User: How does this nanobody sit on its target, an HTH hxlR-type domain-containing protein from Actinomycetes?

Target: MAESAEIVESEESCAALRSILSRVGEKWAPVVMTELVTEPRRFNELRRRLAPITQRMLTATLRGLESDGLITRTVHPTVPPQVEYGLTDAGRELLAILSGVARWTDRHLDAIHTARQASRGR

Starting design: EVKLVESGGGLVQPGGSLRLSCAASGFTSFIHKMGWYRQTPGKQRDLVADIISNGVTKYGDSVKGRFTISRDNTKNTVYLQMNSLKPEDTAVYYCAAAPLYYSGELYWGQGTQVTVSS

Structure prediction before any mutation:
Amino acid sequence: MAESAEIVESEESCAALRSILSRVGEKWAPVVMTELVTEPRRFNELRRRLAPITQRMLTATLRGLESDGLITRTVHPTVPPQVEYGLTDAGRELLAILSGVARWTDRHLDAIHTARQASRGR
Amino acid sequence: EVKLVESGGGLVQPGGSLRLSCAASGFTSFIHKMGWYRQTPGKQRDLVADIISNGVTKYGDSVKGRFTISRDNTKNTVYLQMNSLKPEDTAVYYCAAAPLYYSGELYWGQGTQVTVSS
Repeated sequence: MAESAEIVESEESCAALRSILSRVGEKWAPVVMTELVTEPRRFNELRRRLAPITQRMLTATLRGLESDGLITRTVHPTVPPQVEYGLTDAGRELLAILSGVARWTDRHLDAIHTARQASRGR
Repeated sequence: EVKLVESGGGLVQPGGSLRLSCAASGFTSFIHKMGWYRQTPGKQRDLVADIISNGVTKYGDSVKGRFTISRDNTKNTVYLQMNSLKPEDTAVYYCAAAPLYYSGELYWGQGTQVTVSS
């Protein structure tokens, strides 16, 4: 009984990990996060900087990132109201990890290509 | 291996112009942002200008209206046209690049010296 609960929790932890990795592997999610590194931004600013992203895709991307706690959505009580998106501490930490993976890939790209050529036909 | 190779630095008189170039190689097919920073002795590196892959630019306040950044995505090359140069523009200029998943850590070139003096 206790062992079954630990197994279920371990599977839930793995599923949560896979879900987060899937999120940041999406085409637009890491690019949106990257645009929020230096400052919060409004929707239309993100739309312009990330063209050709569609409004529908940006909306969906922002909703997903917010639901995972990777960004914040802040409504400023101006006239008209201004909505800003920003990176959370968790989002910033995750992006730093992904940046490391990207740097690793860039450093090893030639070696990866060489290894792939040598192993073709396997 | 990632490389950023700068060129175009040198000595120029006040009011003159220089054009810097930086070619990037060894990246995956996507470089999100490229740009230029500058550093004088005893100070931190300051943003001069950056440009993202769709052409949107940002400039440091002290260079707005005088400097123009541009980018050739097919060559992964970024350019900085520096006009109306002033002695306070004297610095080492560093090319910088941010891939996808940029978190504030940039790839850097070796730097090129720009000296503005009469």

Advisor: It has no reliably predicted placement. All structures and outcomes here are model predictions, not experimental results. Each trial is compared with the parent sequence, the best design so far, and numbering is sequential along each chain.

User: Is the E105W variant predicted to bind more weakly than the parent sequence, or more strongly?

Advisor: More weakly, most likely. A CDR3 acid becomes a bulky aromatic, but neither version docks reliably, so contacts cannot explain why.

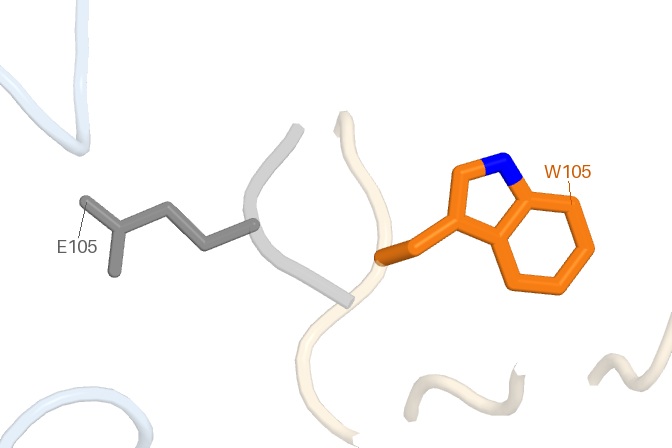
E105W, with the old binder overlaid on the new pose, the old side chain gray, the new orange, and no target residue (otherwise blue) in range. The close-ups each come from a single predicted structure, whose polar contacts are dashed; some don't hold up in repeat predictions, and the text doesn't count them.

User: Report the expected outcome of N54I+K58S.

Advisor: Predicted binding is impaired. CDR2 gains a hydrophobic side chain and loses a positive charge, and the pose stays uncertain.

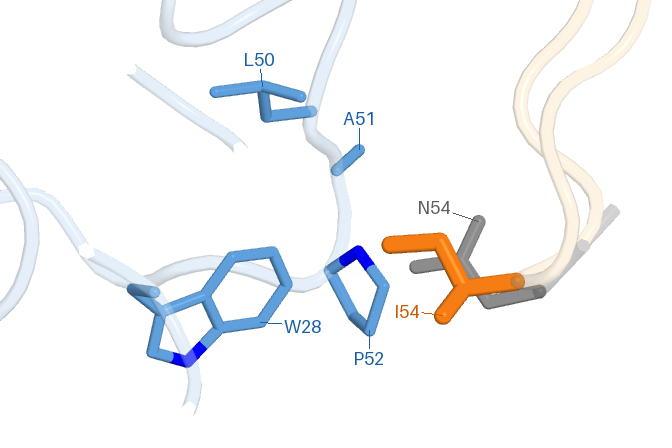
N54I, overlaid near target Trp28, Leu50, Ala51 and Pro52.

User: What does N54D do to binding?

Advisor: It is predicted to weaken it. A CDR2 amide becomes an acid, with no dependable contacts to interpret.

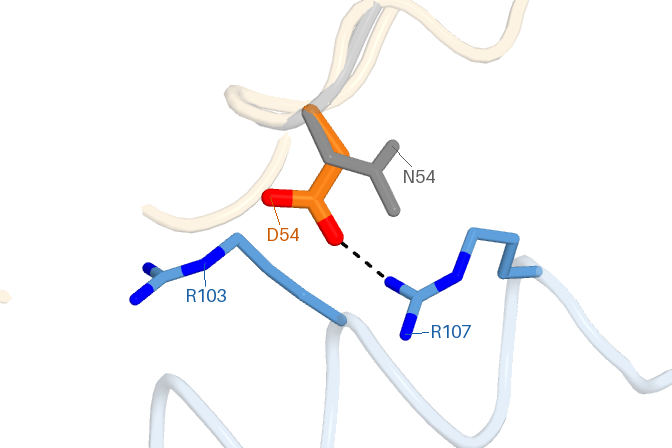
N54D, overlaid near target Arg103 and Arg107.

User: Would G104V+Y107F make predicted binding weaker or stronger?

Advisor: Weaker, most likely. CDR3 gives up a flexible glycine and a hydroxyl without settling on a site.

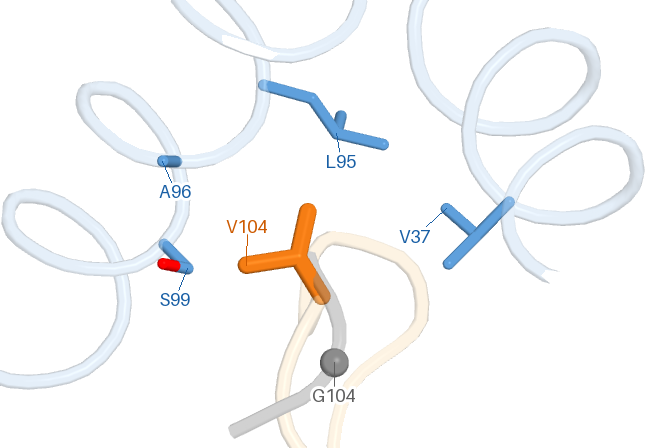
G104V with target Val37, Leu95, Ala96 and Ser99.

User: What is expected of Y101N?

Advisor: Binding is predicted to be impaired. A small amide replaces a CDR3 ring, and placement remains unresolved.

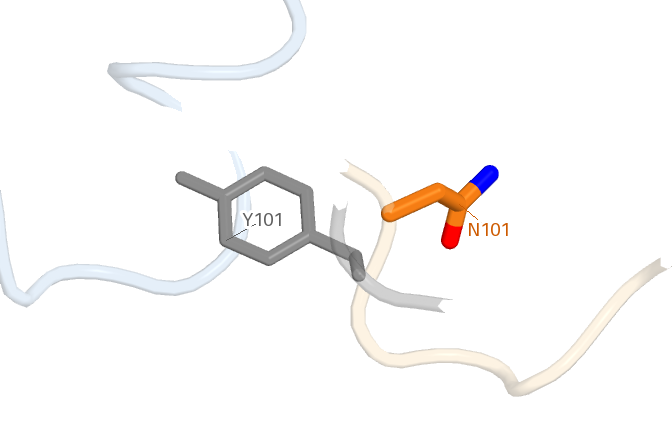
Y101N, overlaid with no target residue in range.

User: What does N54Y+S103M do?

Advisor: It weakens predicted binding. CDR2 and CDR3 both gain bulk, with no trustworthy pose to show the cause.

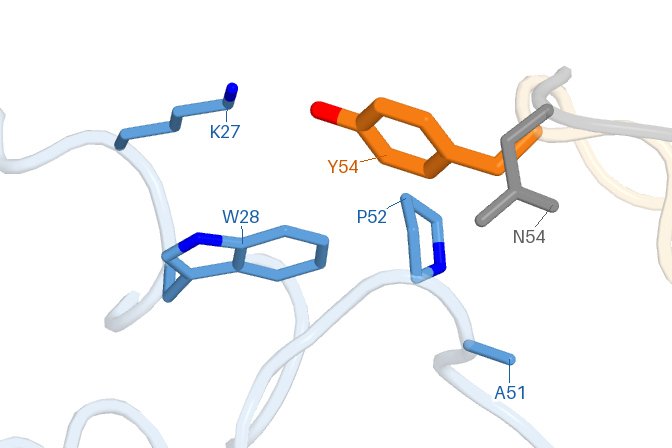
N54Y, overlaid near target Lys27, Trp28, Ala51 and Pro52.

User: Would modelled binding be weaker or stronger with F27V+Y101H?

Advisor: Weaker, most likely. Aromatics in CDR1 and CDR3 give way to smaller residues, and docking is still uncertain. The starting design remains the parent sequence.

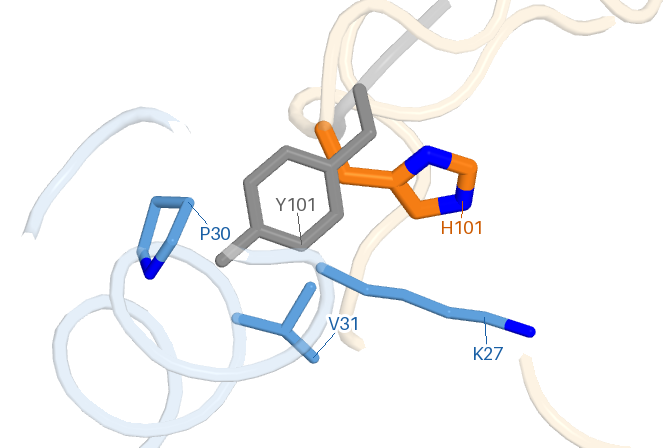
Y101H, overlaid near target Lys27, Pro30 and Val31.

User: Report the expected outcome of I52V.

Advisor: Predicted binding is much improved, and the mutation is carried forward. A defined pose emerges, with Val52 in CDR2 resting against target Arg49. Valine is one carbon smaller than isoleucine and may fit better beside the arginine, though this contact hardly explains so large a gain.

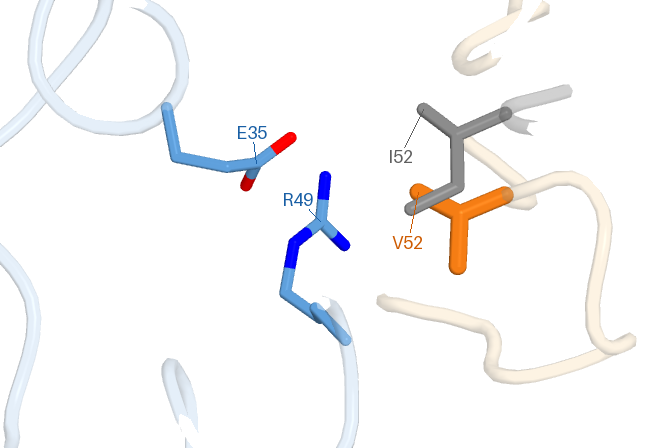
I52V with target Glu35 and Arg49.

User: What does A98L do to binding?

Advisor: It weakens it in the prediction. In CDR3, Ala98 has no stable contact, whereas leucine reaches target Thr34 and Val37. However, binder Tyr102 loses its packing against target Pro30 and its hydrogen bonds to Thr34 and the Val24 backbone, which may outweigh the gain.

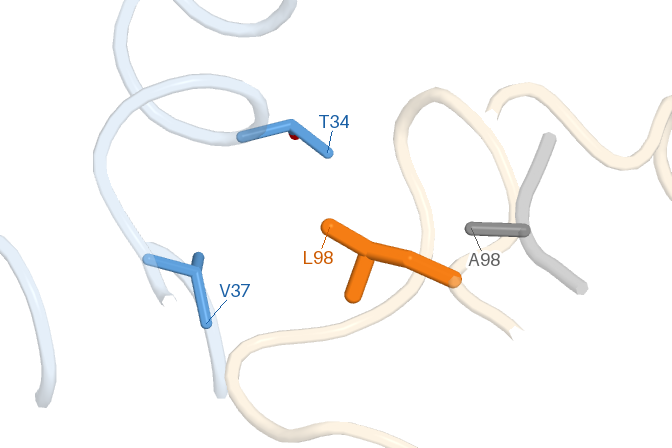
A98L with target Thr34 and Val37.

User: Is the H32N+D50Y variant expected to bind more weakly or more strongly?

Advisor: Far more weakly, most likely. In the parent sequence, His32 in CDR1 hydrogen-bonds to target Glu35, and Asp50 in CDR2 forms a salt bridge with target Arg49. The variant no longer docks reliably, and either mutation could be responsible.

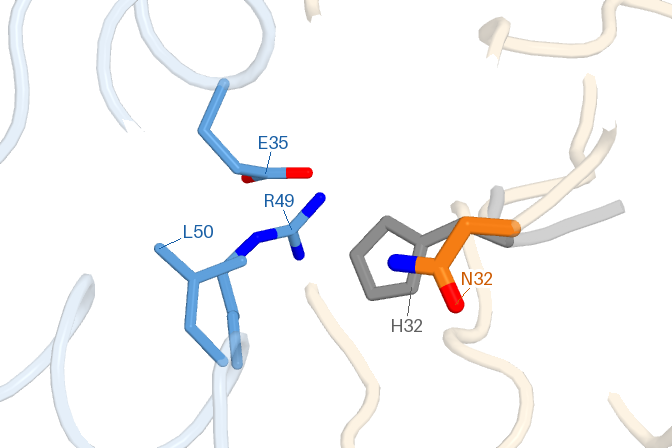
H32N, laid onto the earlier pose near target Glu35, Arg49 and Leu50.

User: What is the expectation for H32N+G104F?

Advisor: Computed binding is much impaired. Before, binder His32 bonds to target Glu35 and the Gly104 backbone to target Ser99; afterwards the pose is uncertain. Phenylalanine may crowd the target helix, but its effect cannot be separated from the histidine's loss.

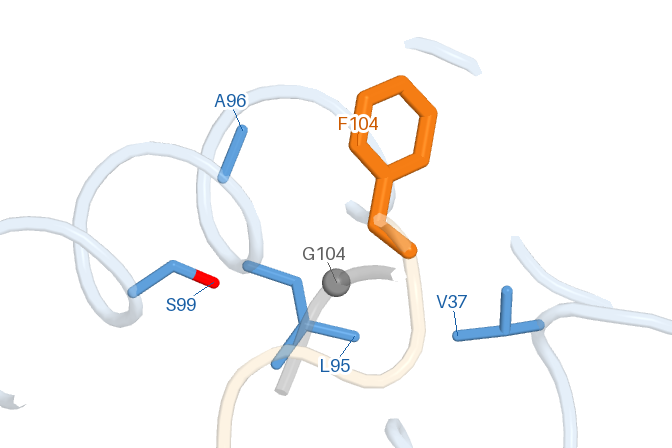
G104F with target Val37, Leu95, Ala96 and Ser99.

User: What does S103K do?

Advisor: It sharply weakens predicted binding. Ser103 in CDR3 hydrogen-bonds through its backbone to target Thr34, while the lysine variant has no clear placement. A long, charged side chain may not fit this part of the loop.

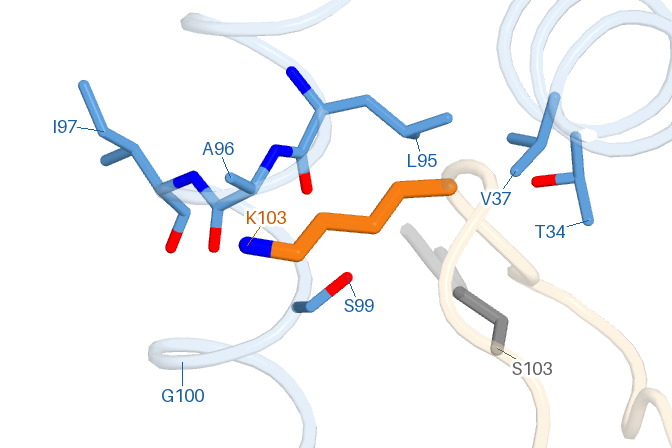
S103K, laid onto the earlier pose near target Thr34, Val37, Leu95 and Ser99.

User: Would predicted binding be weaker or stronger with H32K?

Advisor: Much weaker, most likely. Lysine could in principle pair with target Glu35, the histidine's partner, yet the pose becomes unreliable. The ring's shape may matter more than positive charge.

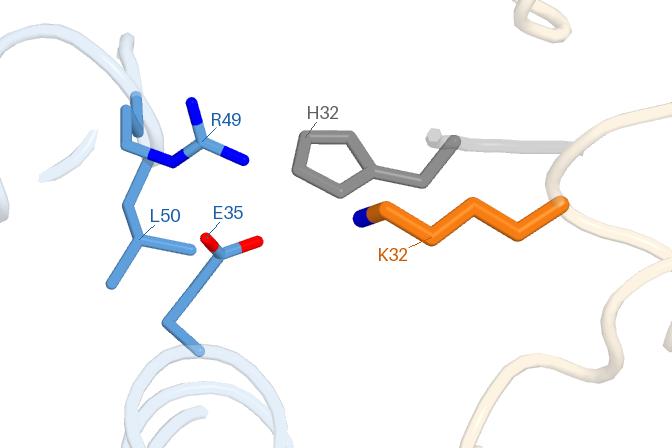
H32K with target Glu35, Arg49 and Leu50.

User: Report the expected outcome of S103A.

Advisor: Modelled binding is much impaired, and docking becomes uncertain. Alanine could still make the backbone bond to target Thr34, so that contact does not explain it. Since small and large replacements both fare badly, serine's hydroxyl may help shape the loop.

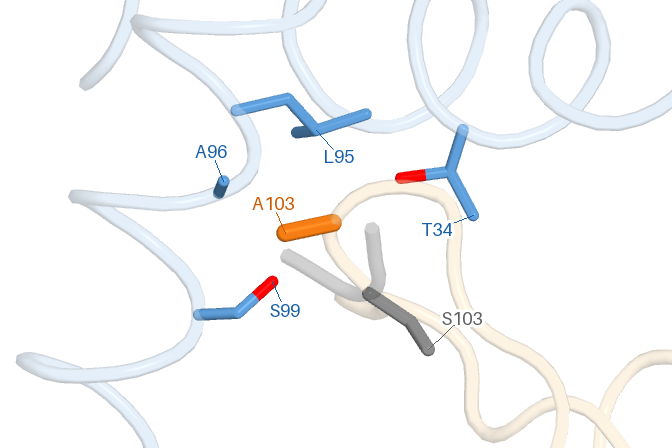
S103A, laid onto the earlier pose near target Thr34, Leu95, Ala96 and Ser99.

User: What does D50N do to binding?

Advisor: It is predicted to weaken it greatly. Asparagine keeps aspartate's size but lacks the charge that pairs with target Arg49, and no dependable pose remains. That suggests the salt bridge is an anchor.

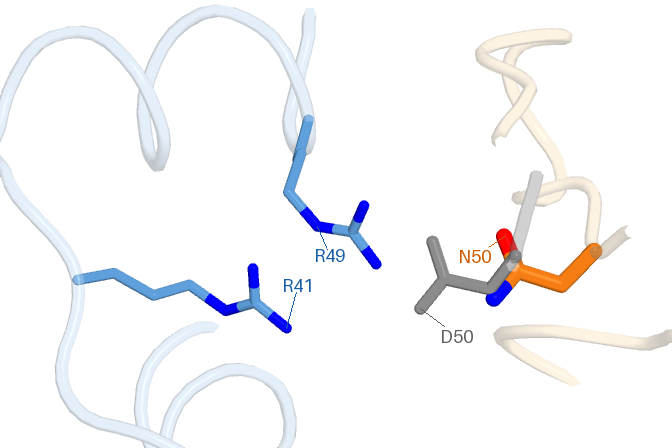
D50N with target Arg41 and Arg49.

User: Is the A98L+G104A variant predicted to bind more weakly or more strongly?

Advisor: More strongly, most likely, and both mutations join the parent sequence. Leu98 adds packing against target Thr34, while Ala104 trades glycine's backbone bond to target Ser99 for nonpolar contact with Leu95 and Ala96. Binder Tyr102 also loses its backbone bond to Ser99, but His32 gains a bond to the target's Arg49 backbone and contact with Leu50. Since A98L alone is unfavorable, G104A appears to make the difference, perhaps by seating a methyl against the helix.

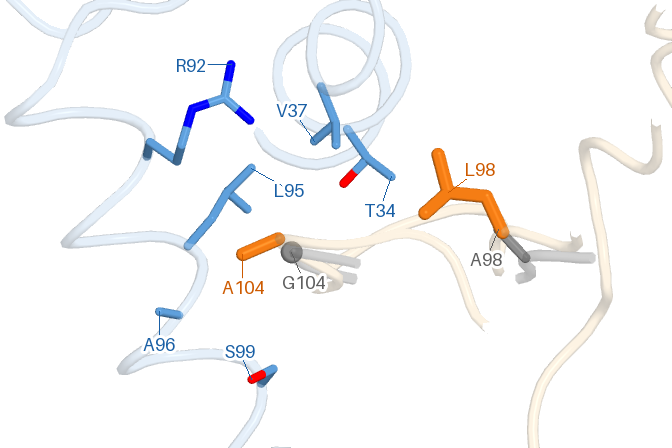
A98L+G104A with target Thr34, Val37, Arg92, Leu95, Ala96 and Ser99.

User: What is expected of K33Y+L98Q?

Advisor: Predicted binding improves, and both are kept. Lys33 in CDR1 hydrogen-bonds to target Thr38 but lies near the positive Arg41 and Arg49; tyrosine only grazes these residues, plausibly relieving repulsion. Gln98 lies against target Thr34 as leucine does. The binder's Ser103 backbone gains a bond to Thr34, while His32 loses its bond to target Glu35. Neither mutation can be credited alone.

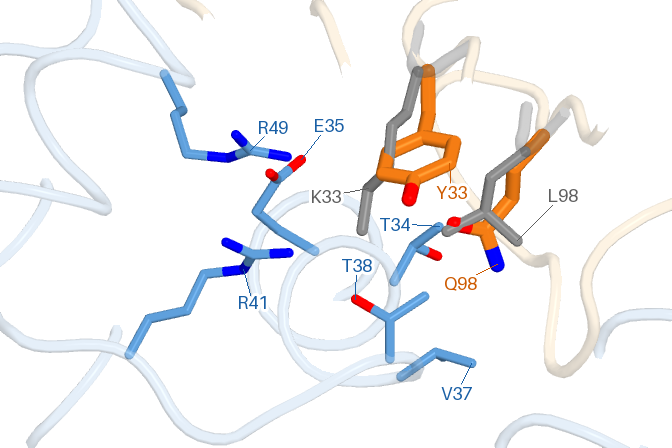
K33Y+L98Q with target Thr34, Glu35, Val37, Thr38, Arg41 and Arg49.

User: What does L100V do?

Advisor: Nothing notable; predicted binding holds steady, and the parent sequence stays. Either hydrophobic side chain at this CDR3 position meets target Val31. His32 regains its bond to target Glu35 without evident benefit.

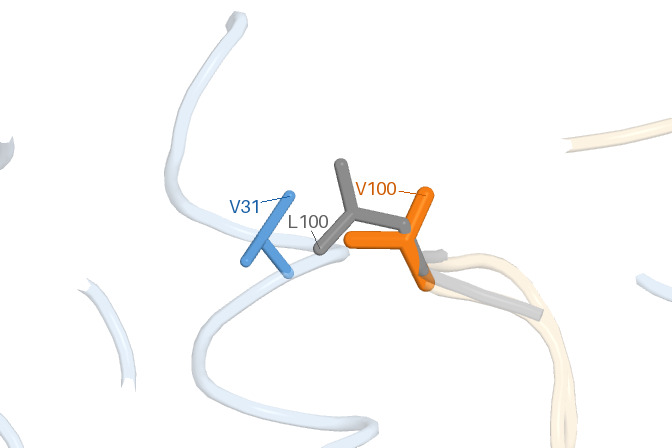
L100V with target Val31.

User: Which design is best overall?

Advisor: The one carrying K33Y+I52V+A98Q+G104A, which has a confidently modelled interface and is predicted to bind far better than the start.

Final design: EVKLVESGGGLVQPGGSLRLSCAASGFTSFIHYMGWYRQTPGKQRDLVADIVSNGVTKYGDSVKGRFTISRDNTKNTVYLQMNSLKPEDTAVYYCAAQPLYYSAELYWGQGTQVTVSS

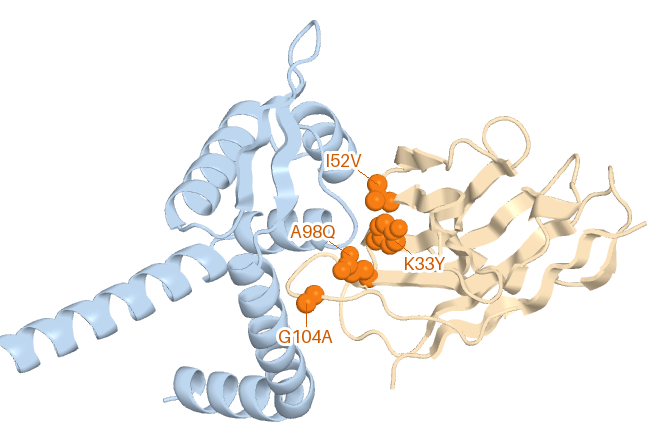
The final complex, with the target pale blue, the binder pale orange and side chains that differ from the start as orange spheres.

User: What does this target want from a binder?

Advisor: Around target Arg49, the predictions favor a negative Asp50, a compact Val52 and the His32 ring, and possibly an uncharged residue at binder position 33. Nearby, binder Asn54 hydrogen-bonds to the backbone of target Arg48 and Arg49, and Lys58 forms salt bridges with target Glu39 and Glu45.

In CDR3, the predictions favor leucine or valine at 100 and the aromatic Tyr101 and Tyr102, together covering target Pro30 and Val31. They also favor Ser103 beside target Thr34 and a small, nonpolar Ala104 against target Leu95 and Ala96.

They argue against neutralizing binder Asp50, replacing His32 or Ser103, or placing leucine at 98 while 104 is still glycine.